Scientist: The target is the Mrr-like N-terminal domain of a restriction system protein from Candidatus Muproteobacteria. The site combines helices bearing aromatic side chains with neighbouring, largely polar loops, and the binder is a nanobody.

The target sequence is: MNERRFVKQYAKSLSGGPKKFVAILAYLAKGDTSKEVSLNEIEQLWNRTSSKALLGMKFNRFFPTTAKEHGWVNSRKRGLYSLDRSWKDIFSND

The starting nanobody is: QVQLQESGGGLVQAGGSLRLSCAASGSTSNILRMGWYRQAPGKQRELVAAILGGLTPDYANSVKGRFTISRDNAANTVYLQMNSLKPEDTAVYYCNVRTRSSGGINYAYWGQGTQVTVSS

Modelled complex:
Amino acid sequence: MNERRFVKQYAKSLSGGPKKFVAILAYLAKGDTSKEVSLNEIEQLWNRTSSKALLGMKFNRFFPTTAKEHGWVNSRKRGLYSLDRSWKDIFSND
Amino acid sequence: QVQLQESGGGLVQAGGSLRLSCAASGSTSNILRMGWYRQAPGKQRELVAAILGGLTPDYANSVKGRFTISRDNAANTVYLQMNSLKPEDTAVYYCNVRTRSSGGINYAYWGQGTQVTVSS
């Protein structure tokens, strides 16, 4: 599935940037909780898909921090992120 | 609403293979997750496998390495390839689809179930 289709189907409906960040990470990591993804790569995909029809917002530096505080993602090295086992909780009912 | 059509169950000898299919129709643009659950007589229904967005699938520990879930997004169809079947895999297998609306509400849909019987 290409990135635009994934974002439209799985990220667009999420409430808020932190959840959208987790979805982008999940796409790049292919859902693999052992894979680390660079923040730069996440931001680049975000910027390509930030239009109103897709993510509908600009990337914000607090999105990764908030995602970590919720326990959805982990970062053991600066600028690298991985999915936590709980990451699919972003899809819970709002 | 989403309608589910399951197929592919039956009787097979231990060590054999079966392939289950589940086609989703109706309001399929919001499909979040597709998967399979199973229930043996006298046991609780359990997750077998699920797939979201073509990402790494989830599997029950008891089926890892033997079962493979896959999804044809264009056809909104999910498949379960079951290899090296054992008598303990005998159960009714249920297709499950979860959708998420633009308003953030999740819905779950279930198939009617298909019997898989593995003889020793």
């Amino acid at each position: 599935m290409n990135e635009r289709r994934f974002v439209k189907q799985y990220a667009k409906s999420l409430s808020g940037g932190p959840k959208k960040f987790v979805a982008i990470l999940a796409y790049l990591a292919k859902g693999d909780t052992s894979k680390e993804v660079s923040l730069n790569e996440i931001e680049q995909l975000w910027n390509r898909t930030s239009s109103k029809a897709l993510l509908g917002m600009k990337f914000n530096r607090f999105f990764p921090t908030t995602a970590k505080e919720h326990g959805w993602v982990n970062s053991r090295k600066r600028g690298l992120y991985s999915l936590d086992r709980s990451w699919k909780d972003i899809f819970s009912n709002d | 609403q989403v309608q589910l059509q399951e197929s592919g169950g039956g009787l097979v000898q231990a060590g054999g293979s079966l392939r289950l299919s589940c086609a989703a129709s109706g309001s399929t643009s919001n499909i979040l997750r597709m998967g399979w659950y199973r229930q043996a007589p006298g046991k609780q229904r359990e997750l077998v496998a699920a797939i979201l967005g073509g990402l790494t699938p989830d599997y029950a520990n008891s089926v890892k390495g033997r079962f493979t879930i896959s999804r044809d997004n264009a056809a909104n169809t999910v498949y379960l390839q079951m290899n090296s079947l054992k008598p303990e895999d005998t159960a009714v297998y249920y297709c499950n689809v979860r959708t998420r609306s633009s308003g953030g509400i999740n819905y779950a849909y279930w198939g009617q179930g298909t019997q898989v019987t593995v003889s020793s």

Colleague: Structures and outcomes here all come from computer predictions, with nothing measured experimentally. Numbering runs sequentially along each chain, without an antibody scheme.

Initially, binder L32 in CDR1 and L52 in CDR2 lie against target Y10 and F91, while binder L55 nestles among target F6, A26, K30, G31 and W87. Binder D58 forms a salt bridge with target K88, and CDR3 follows the target's tail, F91 to D94.

Scientist: What does the first round, L32I+S102G, do?

Colleague: It is predicted to be severely damaging. Binder L32 rests against target Y10 and F91, and binder S102 in CDR3 only grazes target S13, but the variant cannot be placed reliably. Isoleucine branches nearer the backbone and glycine adds flexibility, so either could be responsible.

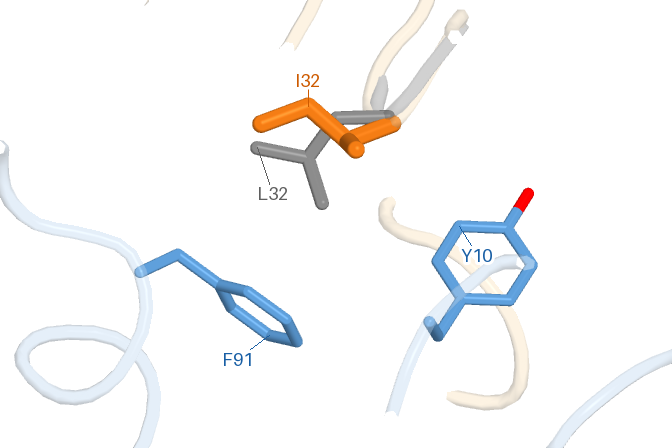
L32I beside target Y10 and F91, overlaid on the earlier pose, with the old side chain gray, the new one orange and target residues blue. Each close-up shows one of several predicted models, with close polar atoms joined by dashes; the text follows the consensus of the predictions, so the two can differ.

Scientist: And I31G+T56S?

Colleague: That pair is also predicted to be severely damaging, leaving no trustworthy pose. In the starting design, binder I31 in CDR1 hydrogen-bonds through its backbone to target Q9, and binder T56 in CDR2 bonds to target K30's backbone. Both replacements could still make such bonds, so the cost may lie in looser loops.

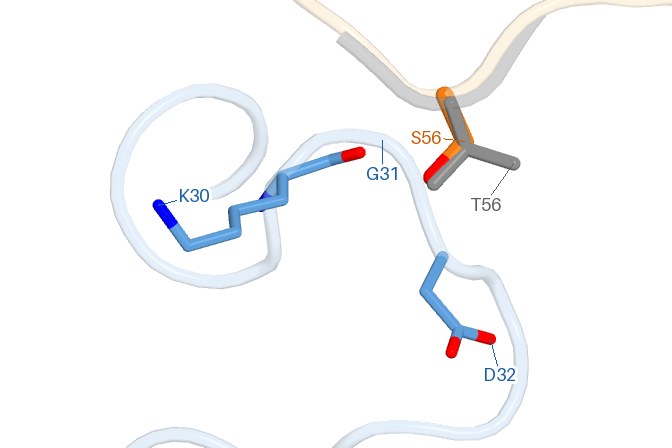
T56S overlaid on the earlier pose, near target K30, G31 and D32.

Scientist: How about D58I+R100G?

Colleague: The prediction is that it is very damaging, again without a dependable pose. Isoleucine cannot replace binder D58's salt bridge to target K88. Glycine removes the R100 side chain in CDR3, which reaches the backbone of target F91 and S92 and pairs with target D94. The two costs cannot be separated.

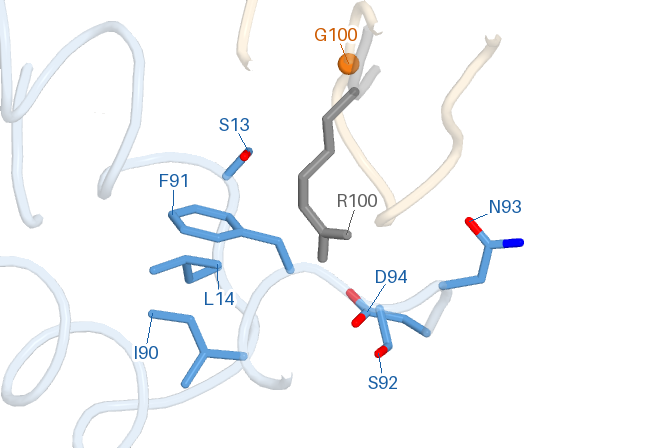
R100G overlaid on the earlier pose, with target S13, L14 and I90 through D94.

Scientist: What happens with L32Y+T56W+G104S?

Colleague: Together they are predicted to be severely damaging, and the binder's placement becomes uncertain. Larger rings replace binder L32, beside target Y10 and F91, and binder T56, beside target K30. Binder G104 in CDR3, whose backbone bonds to target D94, also gains a side chain. Crowding is plausible at any of them.

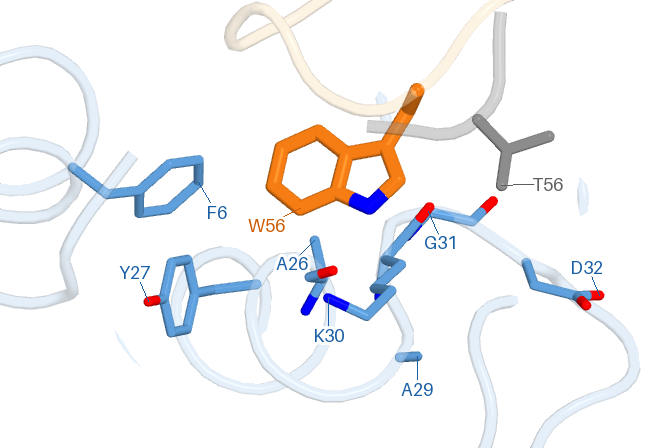
T56W overlaid on the earlier pose, among target residues including F6, Y27 and K30.

Scientist: What about N106S alone?

Colleague: This single mutation is predicted to be severely damaging. Binder N106 in CDR3 hydrogen-bonds to target N93 and the backbone of target F91, and also lies against N93. With serine, no reliable pose emerges. Its short hydroxyl side chain probably cannot span the partners that asparagine's amide reaches.

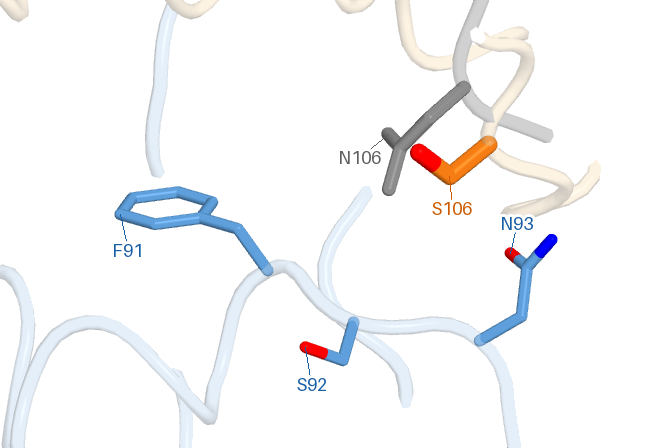
N106S with target F91, S92 and N93.

Scientist: How does L55F+R98Q fare?

Colleague: It is predicted to be advantageous and becomes the current lead. Binder F55 keeps leucine's neighbours, target F6, A26, K30, G31 and W87, and its ring may fill that partly aromatic pocket better. Binder residue 98 in CDR3 makes no lasting contact either way, though an indirect contribution remains possible.

CDR2 also adjusts. Binder L52 and G53 lose their interactions with target Y10, and binder T56 trades a backbone bond with target K30 for one with K88.

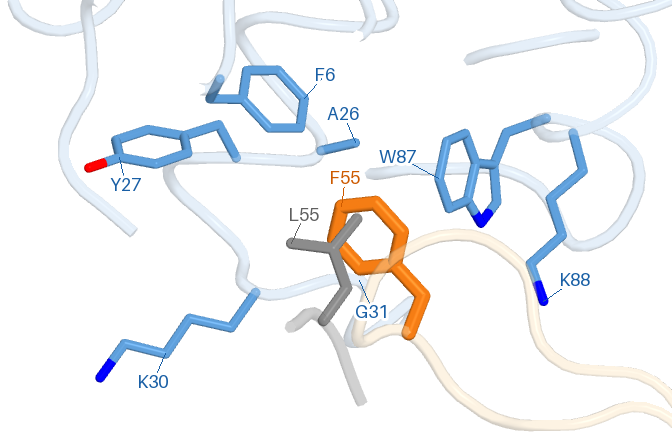
L55F among target F6, A26, Y27, K30, G31, W87 and K88.

Scientist: From that lead, what does L32I+F55L+I105N do?

Colleague: It is predicted to be damaging, though less drastically than the earlier setbacks. Binder I32 keeps target Y10 and F91 and adds a backbone bond to Y10, while binder residue 105 in CDR3 still just brushes target N93. Binder L55 loses target A26, and binder R100 loses its bond to target S92. CDR2 regains its Y10 interactions but loses the T56 bond to K88. This fits a preference for phenylalanine at 55 without isolating it.

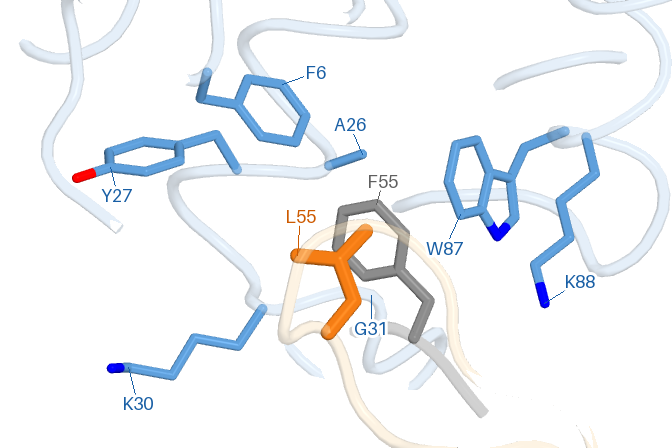
F55L with surrounding target residues, including F6, A26 and W87.

Scientist: And N106T?

Colleague: Threonine is predicted to be damaging there. Binder T106 preserves the hydrogen bonds to target F91 and N93, but no longer sits snugly against N93, and binder R100 loses its bond to target S92. Shape apparently matters along with hydrogen bonding.

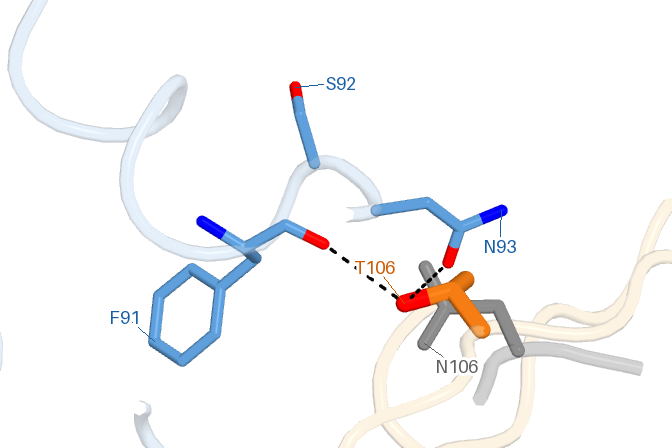
N106T beside target F91, S92 and N93.

Scientist: What comes of L32F+G104Y?

Colleague: The pair is predicted to be severely damaging. Binder F32 keeps leucine's partners, target Y10 and F91. Binder G104 only skims target S13, N93 and D94 in the current lead, whereas tyrosine presses against target S13, L14 and S15. Binder R100's salt bridge to D94 disappears. The ring may displace CDR3, although F32 could also contribute.

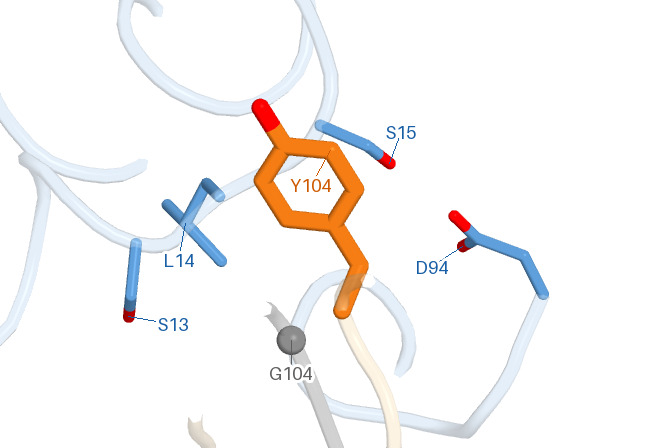
G104Y with target S13, L14, S15 and D94.

Scientist: What about L52R+F55L+N106L?

Colleague: This round is predicted to be very damaging, with no credible pose. It puts a charge where binder L52 meets target F91, shrinks binder F55 in its pocket, and removes the binder N106 amide that bonds to the target's tail. Each is a plausible cost.

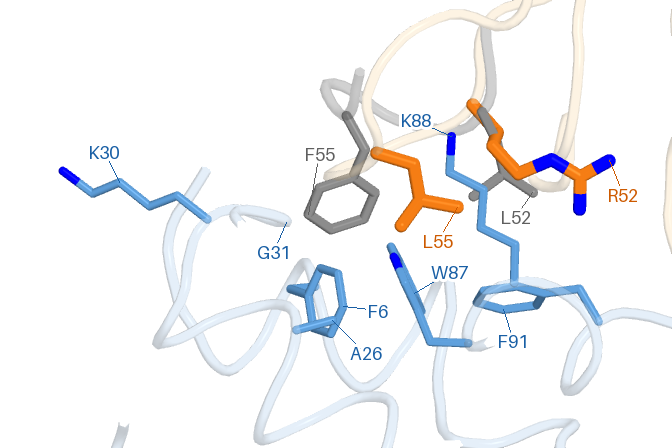
F55L and L52R overlaid on the earlier pose, near target residues including F6, W87 and F91.

Scientist: How does G54P turn out?

Colleague: It is predicted to be advantageous, and it joins the current lead. Binder G54 in CDR2 has no consistent contact, but proline lies against target F6 and Y10. Its nonpolar ring suits aromatic surfaces and may also stiffen the loop. With only one mutation, the gain belongs to proline.

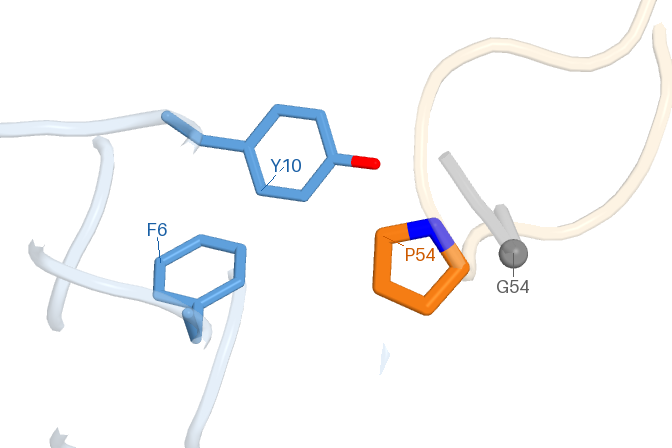
G54P beside target F6 and Y10.

Scientist: And next door, G53L?

Colleague: That is predicted to be severely damaging. Binder G53 has only a faint contact with target Y10, and leucine actually gains a backbone hydrogen bond to it, so the contacts don't explain the loss. The loop may need a backbone shape that glycine adopts more easily.

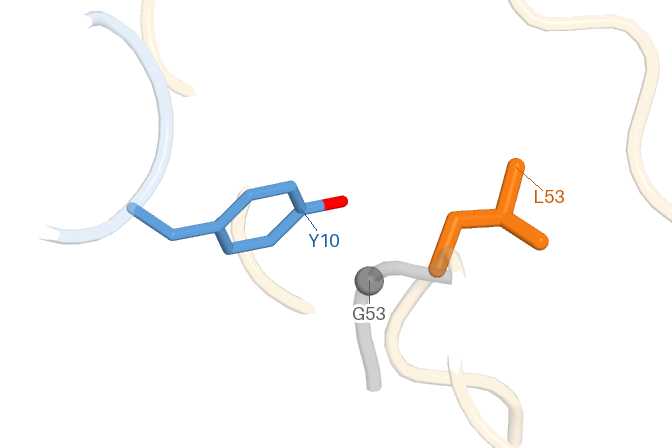
G53L beside target Y10.

Scientist: What does S29T+P54R do?

Colleague: The combination is predicted to be very damaging. Binder residue 29 in CDR1 loses a marginal contact with target Q9. Arginine at binder position 54 gives up target F6 and Y10 and touches target M1 instead. Given proline's earlier gain, its removal is the likelier cause.

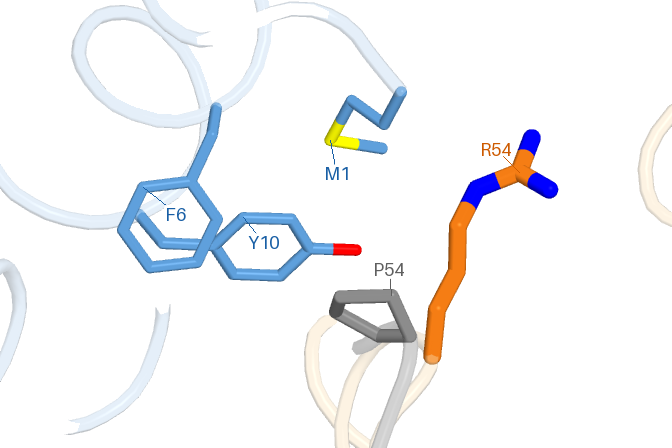
P54R with target M1, F6 and Y10.

Scientist: How about L52F+R100S?

Colleague: It is predicted to be severely damaging. Binder F52 touches target K88 and F91, as leucine does in the current lead. Binder S100 keeps a hydrogen bond to target S13, but loses arginine's close fit against S13, its bonds to the F91 and S92 backbone, and the D94 salt bridge. That suggests reach matters at 100, though F52 may share the cost.

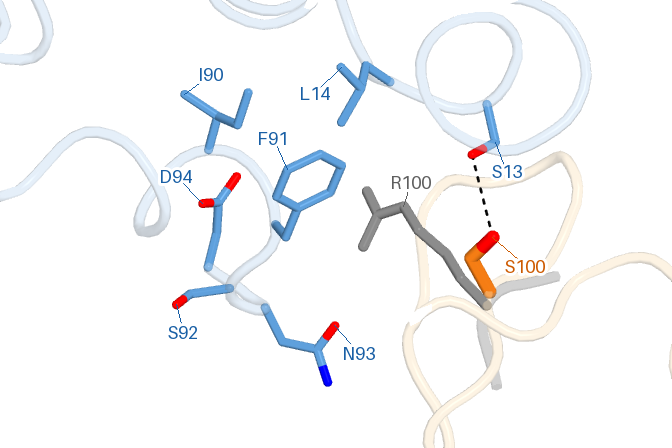
R100S with target S13, L14 and I90 through D94.

Scientist: And I31N+S102T+N106L?

Colleague: These are predicted to be very damaging together. Binder residues 31 and 102 lose light contacts with target Y10 and S13, respectively. Binder L106 lies against target S92 and N93 and keeps its backbone bond to N93, but cannot make the amide's bonds. Binder R100 also loses its links to S92 and D94. Nonpolar contact seems a poor substitute along this tail.

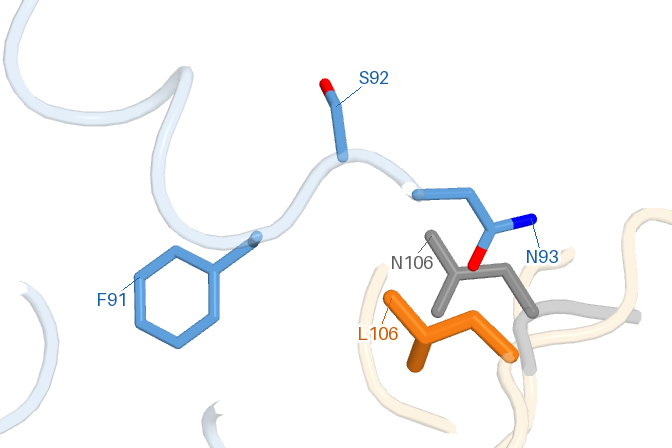
N106L beside target F91, S92 and N93.

Scientist: What is the outcome for L32I+G53I?

Colleague: It is predicted to be severely damaging. Binder I32 keeps target Y10 but loses F91, while binder I53 gains a backbone bond to Y10. Binder P54 loses target F6, and binder R100 exchanges its bonds to the backbone of target F91 and S92 for one to S13. The disturbance is consistent with position 53 needing glycine, but I32 may add to it.

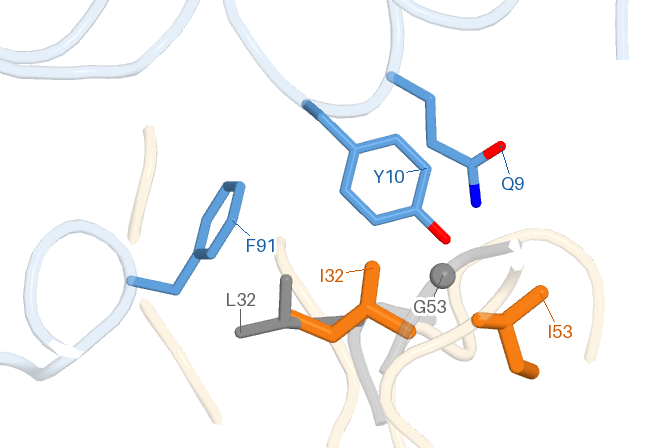
L32I and G53I with target Q9, Y10 and F91.

Scientist: What about I31N+G104H?

Colleague: This pair is predicted to be very damaging too. Binder residue 31 stays peripheral, now brushing target Q9 as well as Y10. Binder H104 trades glycine's backbone bond with target D94 for a bond to target S13 and contact with S13, L14 and S15. Binder R100's salt bridge goes as well. As with tyrosine, a ring may redirect CDR3, though neither is tested alone.

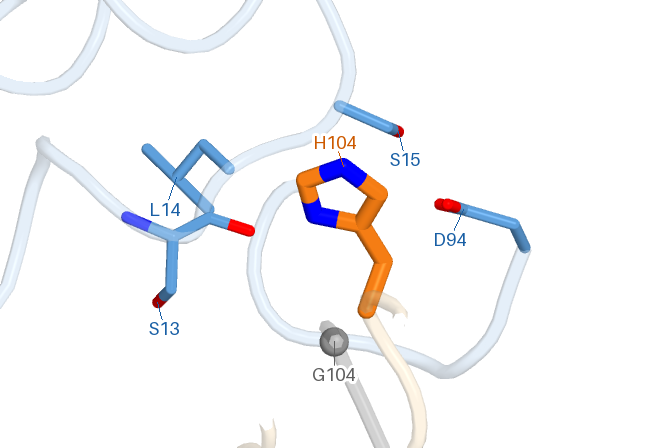
G104H with target S13, L14, S15 and D94.

Scientist: And T56P+S101D+G103S?

Colleague: It is predicted to be advantageous and becomes the current lead. Binder P56 loses threonine's backbone bond to target K88 and only skims K30, G31 and K88. In CDR3, binder D101 grazes target S13 as serine does, and binder S103 loses glycine's slight contact with target D94. Binder R100 even loses its S92 bond and D94 salt bridge.

The contacts don't explain this gain. Stiffer loops might, but no single mutation can take the credit.

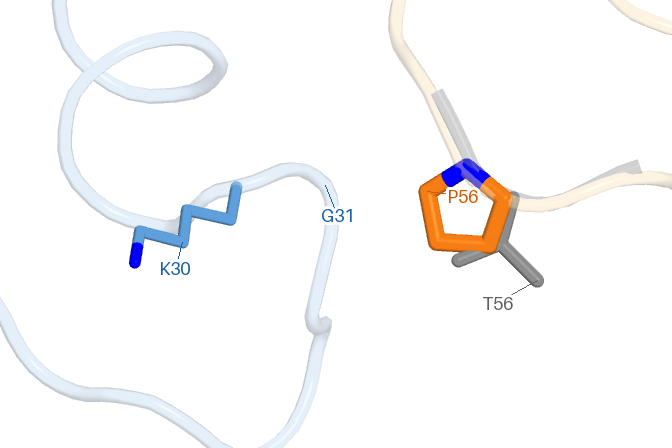
T56P beside target K30 and G31.

Scientist: Which design is best overall?

Colleague: That one, carrying G54P+L55F+T56P+R98Q+S101D+G103S. It is predicted to be far better than the start, with a confidently modelled interface.

Its sequence is: QVQLQESGGGLVQAGGSLRLSCAASGSTSNILRMGWYRQAPGKQRELVAAILGPFPPDYANSVKGRFTISRDNAANTVYLQMNSLKPEDTAVYYCNVQTRDSSGINYAYWGQGTQVTVSS

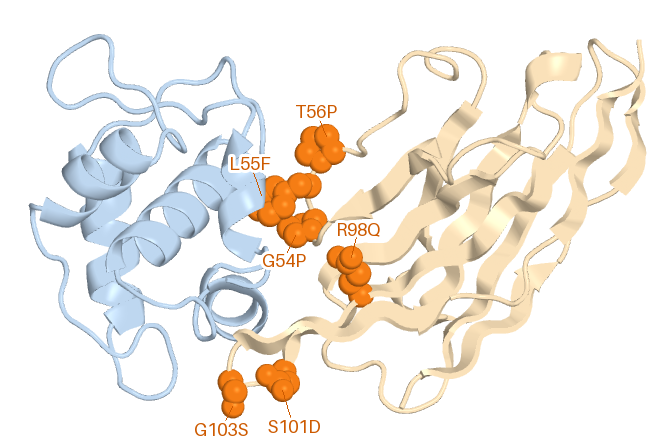
The final complex, with the target pale blue, the binder pale orange and side chains that differ from the start as orange spheres.

Scientist: So what does this target want from a binder?

Colleague: The predictions favor nonpolar side chains against its aromatic residues. Binder L32 covers target Y10 and F91, L52 meets F91, and P54 meets F6 and Y10. Binder F55 fills the pocket formed by target F6, A26, Y27, K30, G31 and W87.

Around that core, they favor polar groups with the right reach. Binder N106 bonds to target F91 and N93, and binder R100 to target S13 and F91. Binder D58 pairs with target K88, though its importance is never isolated. The salt bridge to target D94 appears dispensable.

They argue against shortening or replacing the amide at binder position 106 and adding bulk at 53. More tentatively, they disfavor rings at 104, replacing L32 and trimming R100. Extra contacts alone are a poor guide, since several variants gain them and are still predicted to fare much worse.